# Mutational analysis of a minibinder against a bacterial SnoaL-like protein

The target is a SnoaL-like domain-containing protein from bacteria.

Target sequence: MTAPTPARPAVVEAWHRVVEHRDLAALDALVADDAVFSSPAVFTPQEGKPKVLAYLGAALNVFDGTGFRYVEEWYGDRSAVLEFATELDGIHVNGIDLIHWNDRDQITSFKVMVRPVKGLQALIPLMAAQLSQS

Starting binder sequence: ESLRAKFAKQLNLKQLRRLRRMFRRSLKGPERELAEARANGAPAEEIDDAAFAVELYRRHIRHISEAIAEKERQ

Here is the predicted structure of the unmutated complex.
């Protein structure tokens, strides 16, 4: 038995359900209209709900069936860091989702950082493939 | 789940063919870089990194081609 984890914020619990069920309607409801997505591969943030939904939807598709799992979580007042691990075609990918939300429990910022370099290299073309297939 | 199976599950035949064209185009840069690194006697680490990029694109193209073949049999 492990020590109890701290109570998850409601936003983090909702995000886990989105990931588990790949529920795009719930994702739409969870994201603020002015949210921003920050990719591990591109300097320029993607501003606005439509872009955030596109990037998060693409990520859900890329990681589907890859053994994706969250391995540790940290919570701030209206923020969280969710560390994940998975494998893409036998290549290890480890990273974090840094998430901020507003006082209405809507995500306003979603930033992803990834290691190692070969893991990021494996991820980039697969994300591009999803984003190019409207 | 294998990459071939994921591609076949998530994409239709038109999308798979478009993706394969995209990856074949994207492979040209890494292939050139690897050839140049070898020709210039670059350090082993630089050659290995360039070769990894080429292998990755070739693996993706192979999986996409297999998914296309699978769908063409349906």
């Amino acid at each position: 038995m492990t020590a109890p984890t701290p109570a998850r914020p409601a936003v983090v619990e909702a995000w886990h359900r989105v990931v588990e069920h790949r529920d795009l309607a719930a994702l739409d409801a969870l994201v603020a209209d002015d949210a921003v997505f920050s990719s591990p591969a591109v300097f320029t943030p993607q501003e606005g709900k439509p872009k955030v939904l596109a990037y998060l939807g693409a990520a859900l598709n890329v990681f589907d069936g890859t053994g994706f799992r969250y391995v540790e979580e940290w919570y701030g007042d209206r923020s969280a860091v969710l560390e994940f691990a998975t494998e893409l075609d036998g290549i290890h990918v480890n990273g974090i989702d840094l998430i901020h939300w507003n006082d209405r429990d809507q995500i306003t910022s979603f930033k992803v950082m990834v290691r190692p370099v070969k893991g990021l290299q494996a991820l980039i073309p697969l994300m591009a493939a999803q984003l190019s297939q409207s | 789940e294998s990459l071939r199976a994921k591609f076949a599950k998530q994409l239709n035949l038109k999308q798979l063919r478009r993706l394969r064209r995209m990856f074949r185009r994207s492979l040209k840069g890494p292939e050139r870089e690897l050839a140049e690194a070898r020709a210039n006697g670059a350090p082993a680490e630089e050659i290995d990194d360039a070769a990894f990029a080429v292998e990755l694109y070739r693996r993706h193209i192979r999986h996409i081609s297999e998914a296309i073949a699978e769908k063409e049999r349906q």

All structures and effects on binding described here are computed, not measured.

## 1. K6→N

The mutation K6→N, in helix 1 of the binder, is disfavored by the calculation. It replaces a long cationic side chain with a short neutral amide. Neither sequence is placed reliably on the target, so contacts cannot explain the difference. The starting design remains the incumbent, the design on which the next variant is built.

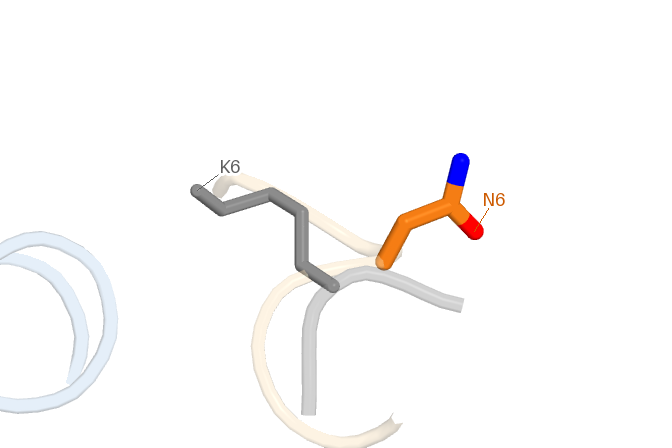
K6→N, with the old binder laid onto the new pose, the old side chain gray and the new one orange; target residues, blue in other close-ups, are too distant to be drawn. Each close-up shows one of several predicted models, with close polar atoms joined by dashes; only those that persist from model to model count as bonds in the text.

## 2. Q15→Y

With Q15→Y in helix 2, the design is predicted to bind worse. A flexible amide gives way to a bulky aromatic ring, but the binding mode is uncertain both before and after, and no particular contact can be blamed. Q15 is retained.

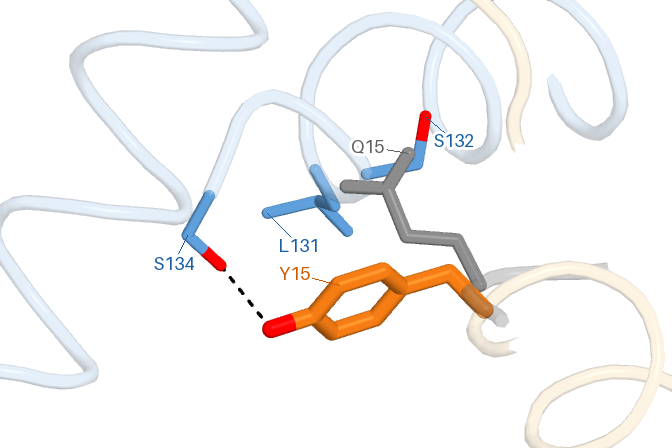
Q15→Y near target L131, S132 and S134, with the old binder laid onto the new pose.

## 3. L3→Q

The predicted effect of L3→Q, near the start of helix 1, is negative. Making a hydrophobic side chain polar could remove useful packing surface, although this is conjecture while neither complex has a dependable geometry. The starting design is still the incumbent.

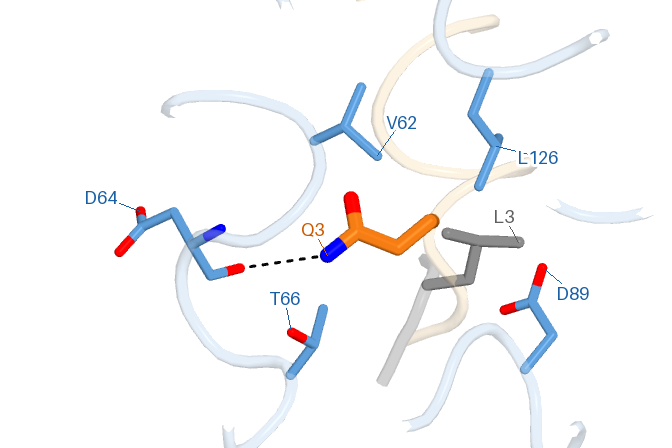
L3→Q with target V62, D64, T66, D89 and L126.

## 4. F23→V

The variant carrying F23→V in helix 2 is predicted to bind better. Whereas the incumbent has no well-defined position on the target, the variant acquires one, in which V23 only grazes target P125. So marginal a contact is unlikely to account for the gain. Removing the large ring may instead let the binder's helices settle against each other or against the target. This variant becomes the incumbent.

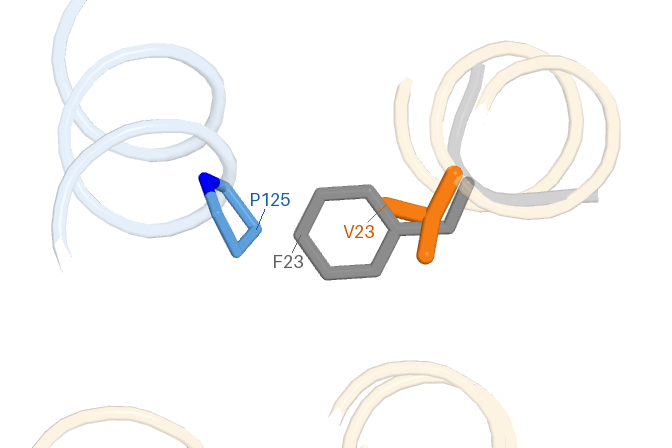
F23→V beside target P125, with the old binder superposed on the new pose.

## 5. R4→M

The calculation strongly favors R4→M in helix 1. In the incumbent, R4 lies against the target loop residue D89, forming a salt bridge and a backbone hydrogen bond with it. M4 instead rests on P125, L126 and A129, a nonpolar patch on a target helix. Elsewhere, binder D49 loses its packing against target K118.

Methionine is flexible and hydrophobic, and covering this patch is plausibly worth more than an ion pair that must compete with water. R4→M is carried forward together with F23→V.

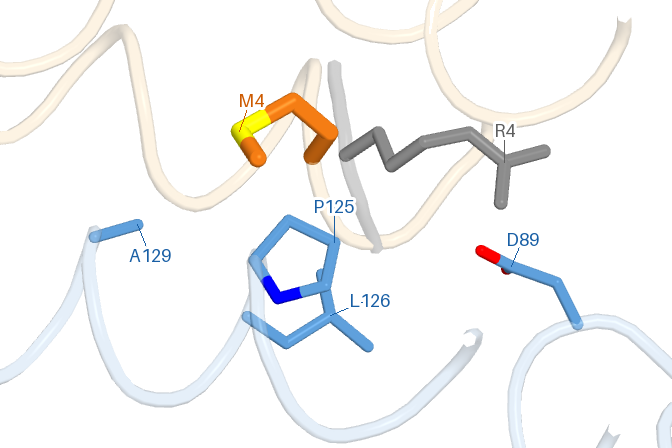
R4→M with target D89, P125, L126 and A129.

## 6. D49→N

Predicted binding is essentially unchanged by D49→N in helix 3. D49 forms a salt bridge with target K118, whereas the similarly sized but neutral asparagine makes only glancing contact with it. This particular ion pair therefore appears to contribute little. The incumbent keeps D49.

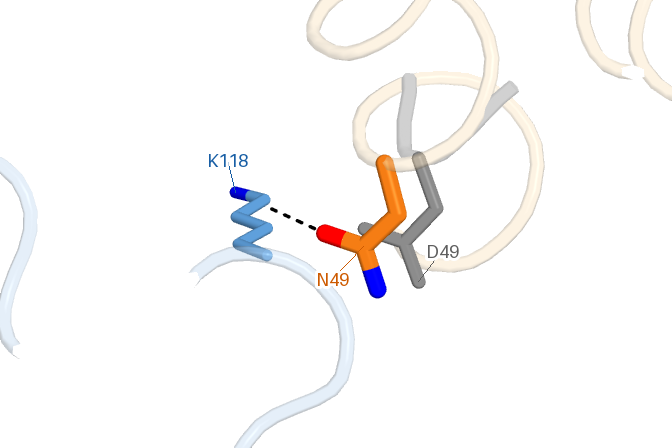
D49→N beside target K118.

## 7. L19→V and Y57→F

Combining L19→V in helix 2 with Y57→F in helix 3 has a strongly negative predicted effect. V19 touches the same target residues as the leucine, A128 and A129. F57 contacts target Q121 and P125, but lacks the hydroxyl with which Y57 hydrogen-bonds to the Q121 backbone. Binder L11 moves from target S132 to A129, while binder V23 and L56 gain packing against target P125 and I91, respectively.

The lost hydrogen bond is one possible cause, and the shorter reach and lower helix propensity of valine are another. The variant cannot separate them, and neither mutation is kept.

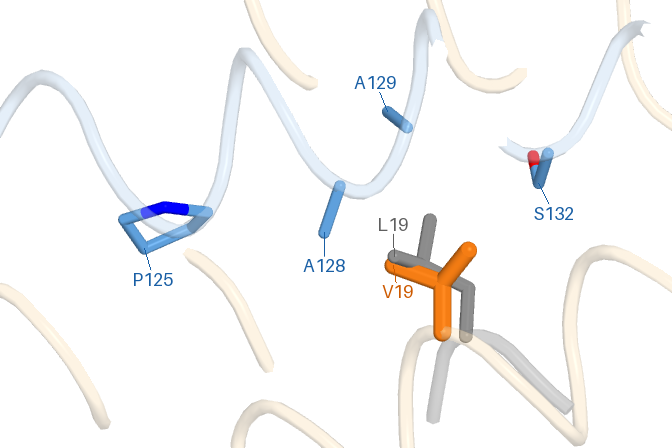
L19→V with target P125, A128, A129 and S132.

## 8. F7→R and L19→S

A variant with F7→R in helix 1 and L19→S in helix 2 is predicted to bind far worse. F7 spans target V62, L126, A129 and Q130. Of these, R7 retains only V62, and it hydrogen-bonds to the target backbone at N61, V62 and D64. S19 gives up target A128 and forms hydrogen bonds with A129 and S132.

Binder R18, M22 and V23 gain packing, but M4 leaves target P125, and binder Q10 loses its hydrogen bonds to target Q130 and Q133. The new polar contacts apparently fail to compensate for the loss of hydrophobic side chains, though the cost cannot be apportioned between the mutations. Both are discarded.

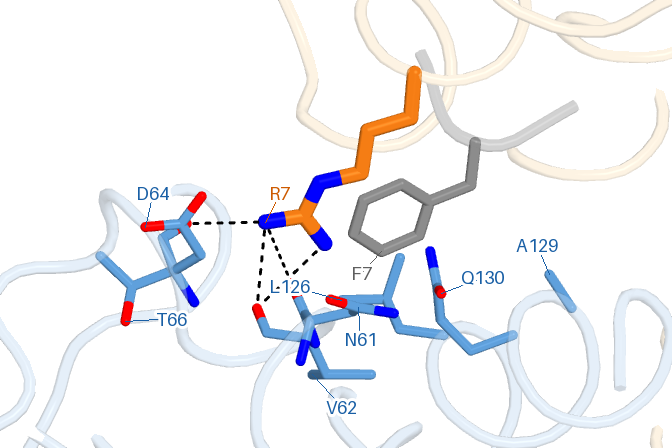
F7→R with target N61, V62, D64, T66, L126, A129 and Q130.

## 9. P30→N and H63→L

Together, P30→N in helix 2 and H63→L in helix 3 are favored by the calculation. Neither original residue has a persistent contact with the target. Afterward N30 merely brushes target Q121, and L63 still makes no lasting contact.

The interface changes elsewhere in helix 3. The salt bridge to target K118 passes from binder D49 to D48. Target Q121 loses contact with binder L56, but gains packing from A53 and a further hydrogen bond from Y57. An indirect effect on the arrangement of the helices is plausible, although neither mutation can be credited alone. Both enter the incumbent.

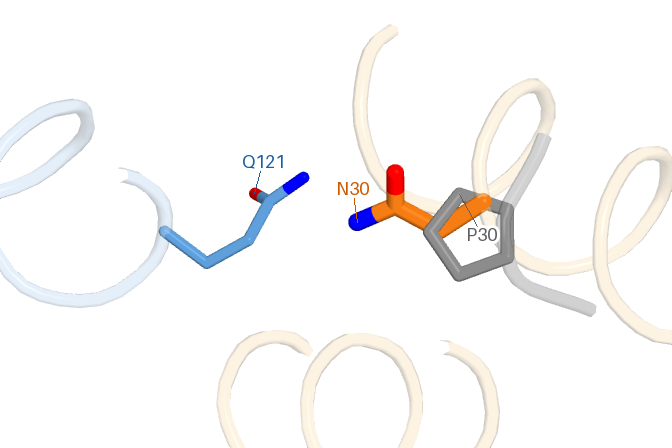
P30→N beside target Q121.

## 10. L3→F and Y57→F

The pair L3→F and Y57→F is strongly disfavored by the calculation. F3 preserves the leucine's contacts with target L88, D89 and L126, and adds T66. F57 loses the hydrogen bonds to target Q121 and moves from Q121 and P125 onto I91 and A122. Binder R18 also releases the backbone of target S132.

Since position 3 keeps its contacts, suspicion falls on the missing tyrosine hydroxyl, but a cost from the larger ring at position 3 is not excluded. The incumbent stands.

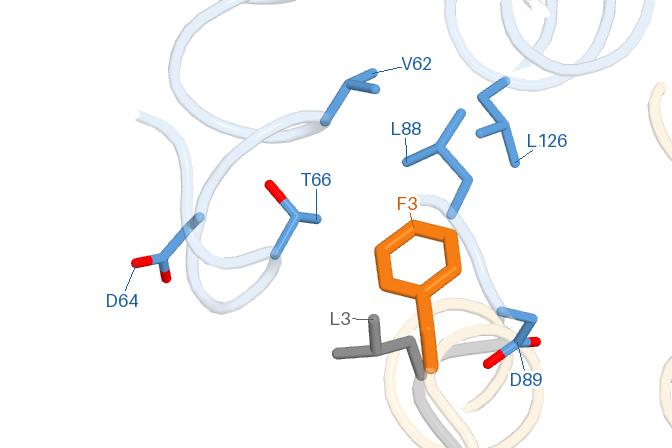
L3→F among target V62, D64, T66, L88, D89 and L126, with the old binder laid onto the new pose.

## 11. R18→K

The predicted effect of R18→K in helix 2 is about neutral. R18 donates a hydrogen bond to the backbone of target S132, while the shorter lysine keeps the charge but finds no stable partner on the target. Binder Q15 also loses its packing against target Q133. These contacts near the end of the target chain seem dispensable, but with nothing gained, R18 stays.

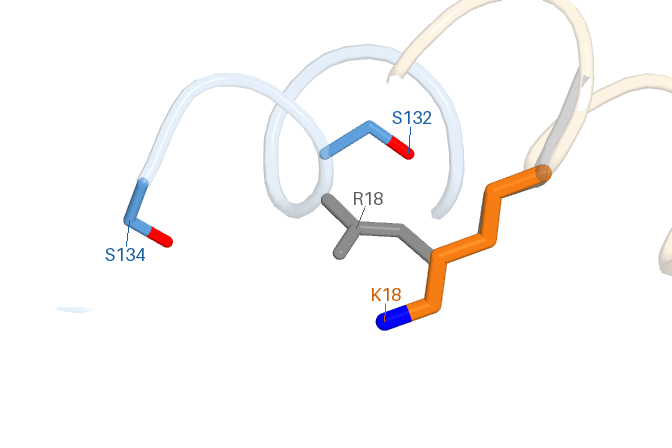
R18→K with target S132 and S134.

## 12. D48→T

With D48→T in helix 3, the binder is predicted to bind worse. Threonine cannot sustain the salt bridge to target K118 and makes no regular target contact in its place. Binder D49 resumes pairing with the lysine, without offsetting the loss. Position 48 may offer the better geometry for this ion pair, or the β-branched threonine may suit the helix poorly. D48 is retained.

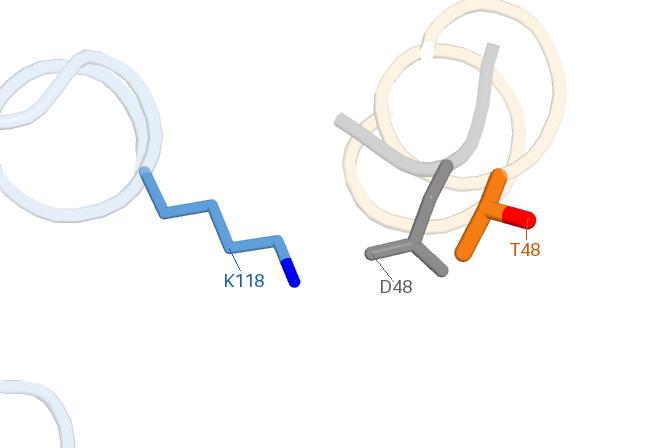
D48→T beside target K118.

## 13. L3→H and Y57→F

Introducing L3→H alongside Y57→F gives a design predicted to bind far worse. H3 gains a hydrogen bond to target D89 and contact with T66, but no longer packs against L88. F57 stays on target Q121 and P125 without the tyrosine's hydrogen bonds, and the salt bridge to target K118 reverts from binder D48 to D49.

All three variants containing Y57→F thus fare badly, which suggests that the hydroxyl matters. Each carries a second mutation, however, so the evidence is circumstantial. The incumbent is unchanged.

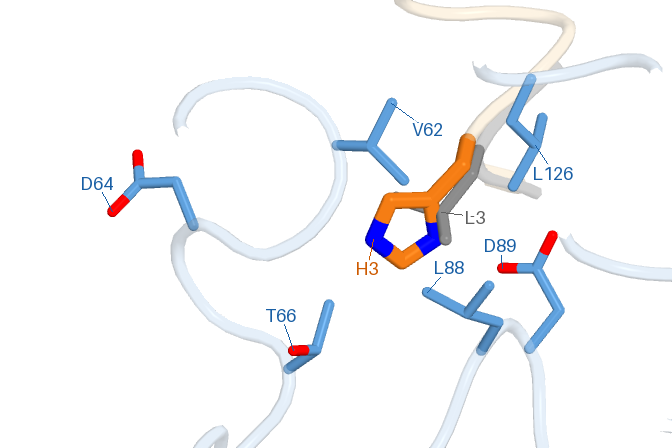
L3→H with target V62, D64, T66, L88, D89 and L126.

## 14. F7→Q

The calculation disfavors F7→Q. Glutamine still lies against target L126, A129 and Q130, but loses the contact with V62. Binder Q10 loses its hydrogen bond to target Q130, while binder L3 picks up target T66. The phenyl ring probably serves as a nonpolar bridge between two target helices: Q7 holds only the side bearing L126, and the earlier R7 only the side bearing V62. F7 remains in place.

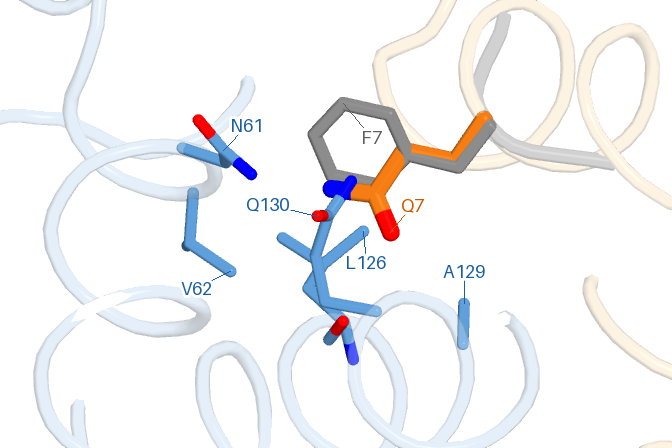
F7→Q with target N61, V62, L126, A129 and Q130.

## 15. Q15→T

For Q15→T, the predicted effect is negative. Q15 packs against target S132 and Q133 and hydrogen-bonds to the backbone of both, whereas T15 keeps only the packing on S132. Binder L11 and R18 also lose their contacts with that serine. Threonine is polar, but is probably too short to reach the same backbone groups. The mutation is not adopted.

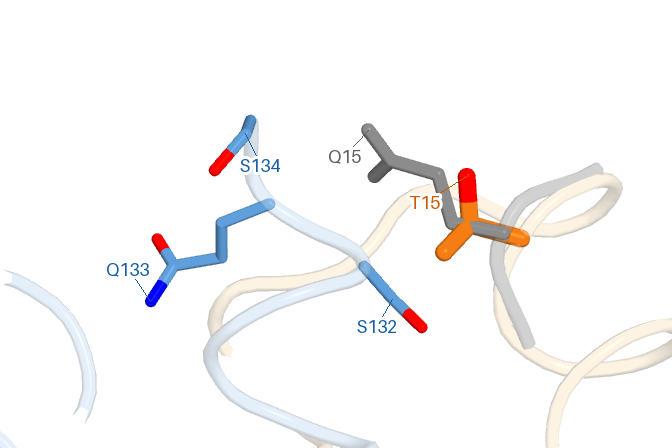
Q15→T with target S132, Q133 and S134.

## 16. L3→Y and L56→R

The variant combining L3→Y in helix 1 and L56→R in helix 3 is strongly disfavored by the calculation. Y3 keeps target L88 and L126, adds T66 and hydrogen-bonds to the backbone of V62. Where L56 rests on target A122, R56 lies against D89 and I91.

The whole binder shifts. Its Q15, R18 and L19 find new contacts, but M4 is withdrawn from target P125, L126 and A129. Either larger side chain could drive this displacement, and the loss of the methionine's packing is a likely part of the cost. Neither mutation is carried forward.

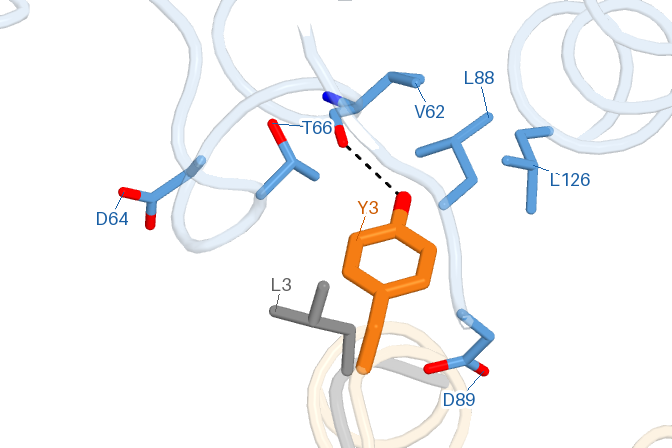
L3→Y among target V62, D64, T66, L88, D89 and L126, with the old binder superposed on the new pose.

## 17. L19→N

On its own, L19→N has a strongly negative predicted effect. The leucine covers target A128 and A129, and asparagine exchanges this packing for hydrogen bonds to S132 and the A129 backbone. Binder L11 loses target S132, and binder Q15 loses its hold on target Q133.

Adjacent alanines present a low, nonpolar surface that seems to need a hydrophobic partner of sufficient length. This reading also fits the paired variants containing serine or valine here. The incumbent keeps L19.

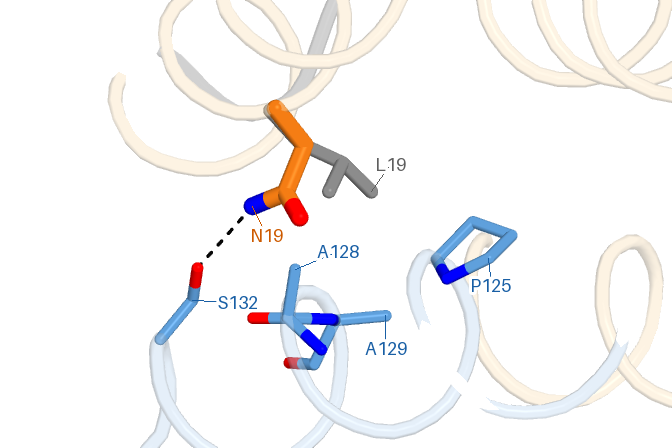
L19→N with target P125, A128, A129 and S132.

## 18. M4→I and L11→M

With M4→I in helix 1 and L11→M in the following loop, the design is predicted to bind worse. I4 retains target L126 but loses P125 and A129, while M11 keeps target Q133 and trades S132 for A129. Hydrogen bonds disappear from binder Q10 to target Q130 and Q133, and from binder Q15 to the Q133 backbone.

Both mutations preserve hydrophobicity, so shape is the likelier issue. Branched isoleucine may not spread across the patch as methionine does, though its effect is not isolated. Both are set aside.

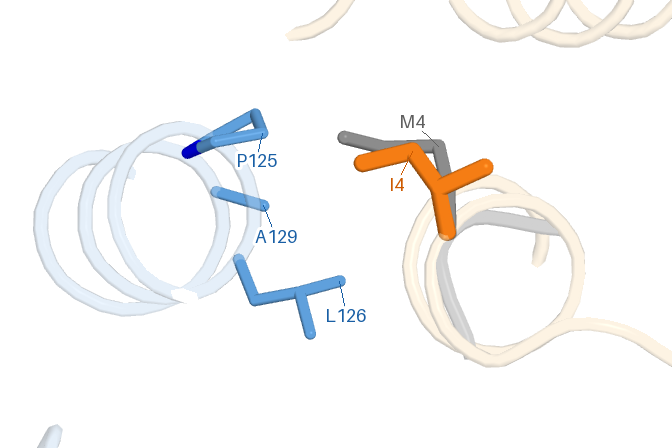
M4→I with target P125, L126 and A129.

## The resulting design and the target's preferences

The best design overall is variant 9, which carries R4→M, F23→V, P30→N and H63→L. It is predicted to bind far better than the starting design, and its interface is modelled with confidence.

Final binder sequence: ESLMAKFAKQLNLKQLRRLRRMVRRSLKGNERELAEARANGAPAEEIDDAAFAVELYRRHIRLISEAIAEKERQ

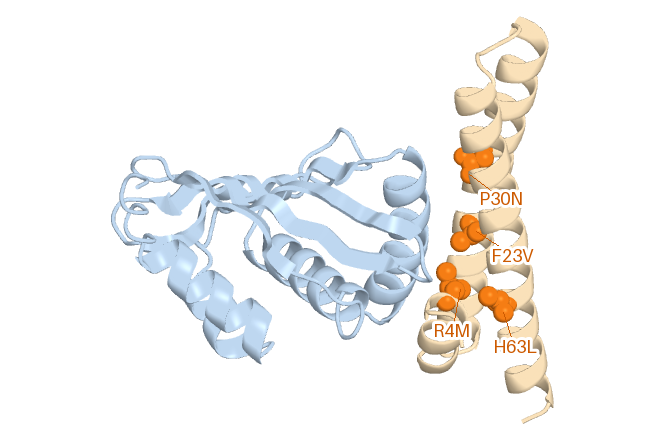
The whole final complex, with the target pale blue, the binder pale orange and the side chains that differ from the start shown as orange spheres.

The predictions chiefly favor hydrophobic coverage of the target helix around P125, L126, A128 and A129. On the binder, this means a flexible methionine at position 4, a phenyl ring at 7 that also reaches target V62, and a leucine at 19, each supported by a single mutation. Binder L3, L11, F52 and L56 extend the packing, although their individual contributions to this interface are not established.

Around this core, the calculation favors a long amide at binder position 15 for the backbone of target S132 and Q133, and an acid at 48 opposite target K118. Tyrosine at 57, hydrogen-bonded to target Q121, is probably preferred as well, on the evidence of paired mutations only. Binder positions 18 and 49 tolerate conservative changes. Residues with little direct contact also count, as valine at 23 and the combination of N30 and L63 show.

The predictions argue against polar residues at binder positions 4, 7 and 19, even when these add hydrogen bonds or a salt bridge, and against threonine at 15 or 48. More tentatively, they disfavor removing the hydroxyl at 57, and adding bulk at 3 and 56 that draws M4 off its nonpolar patch.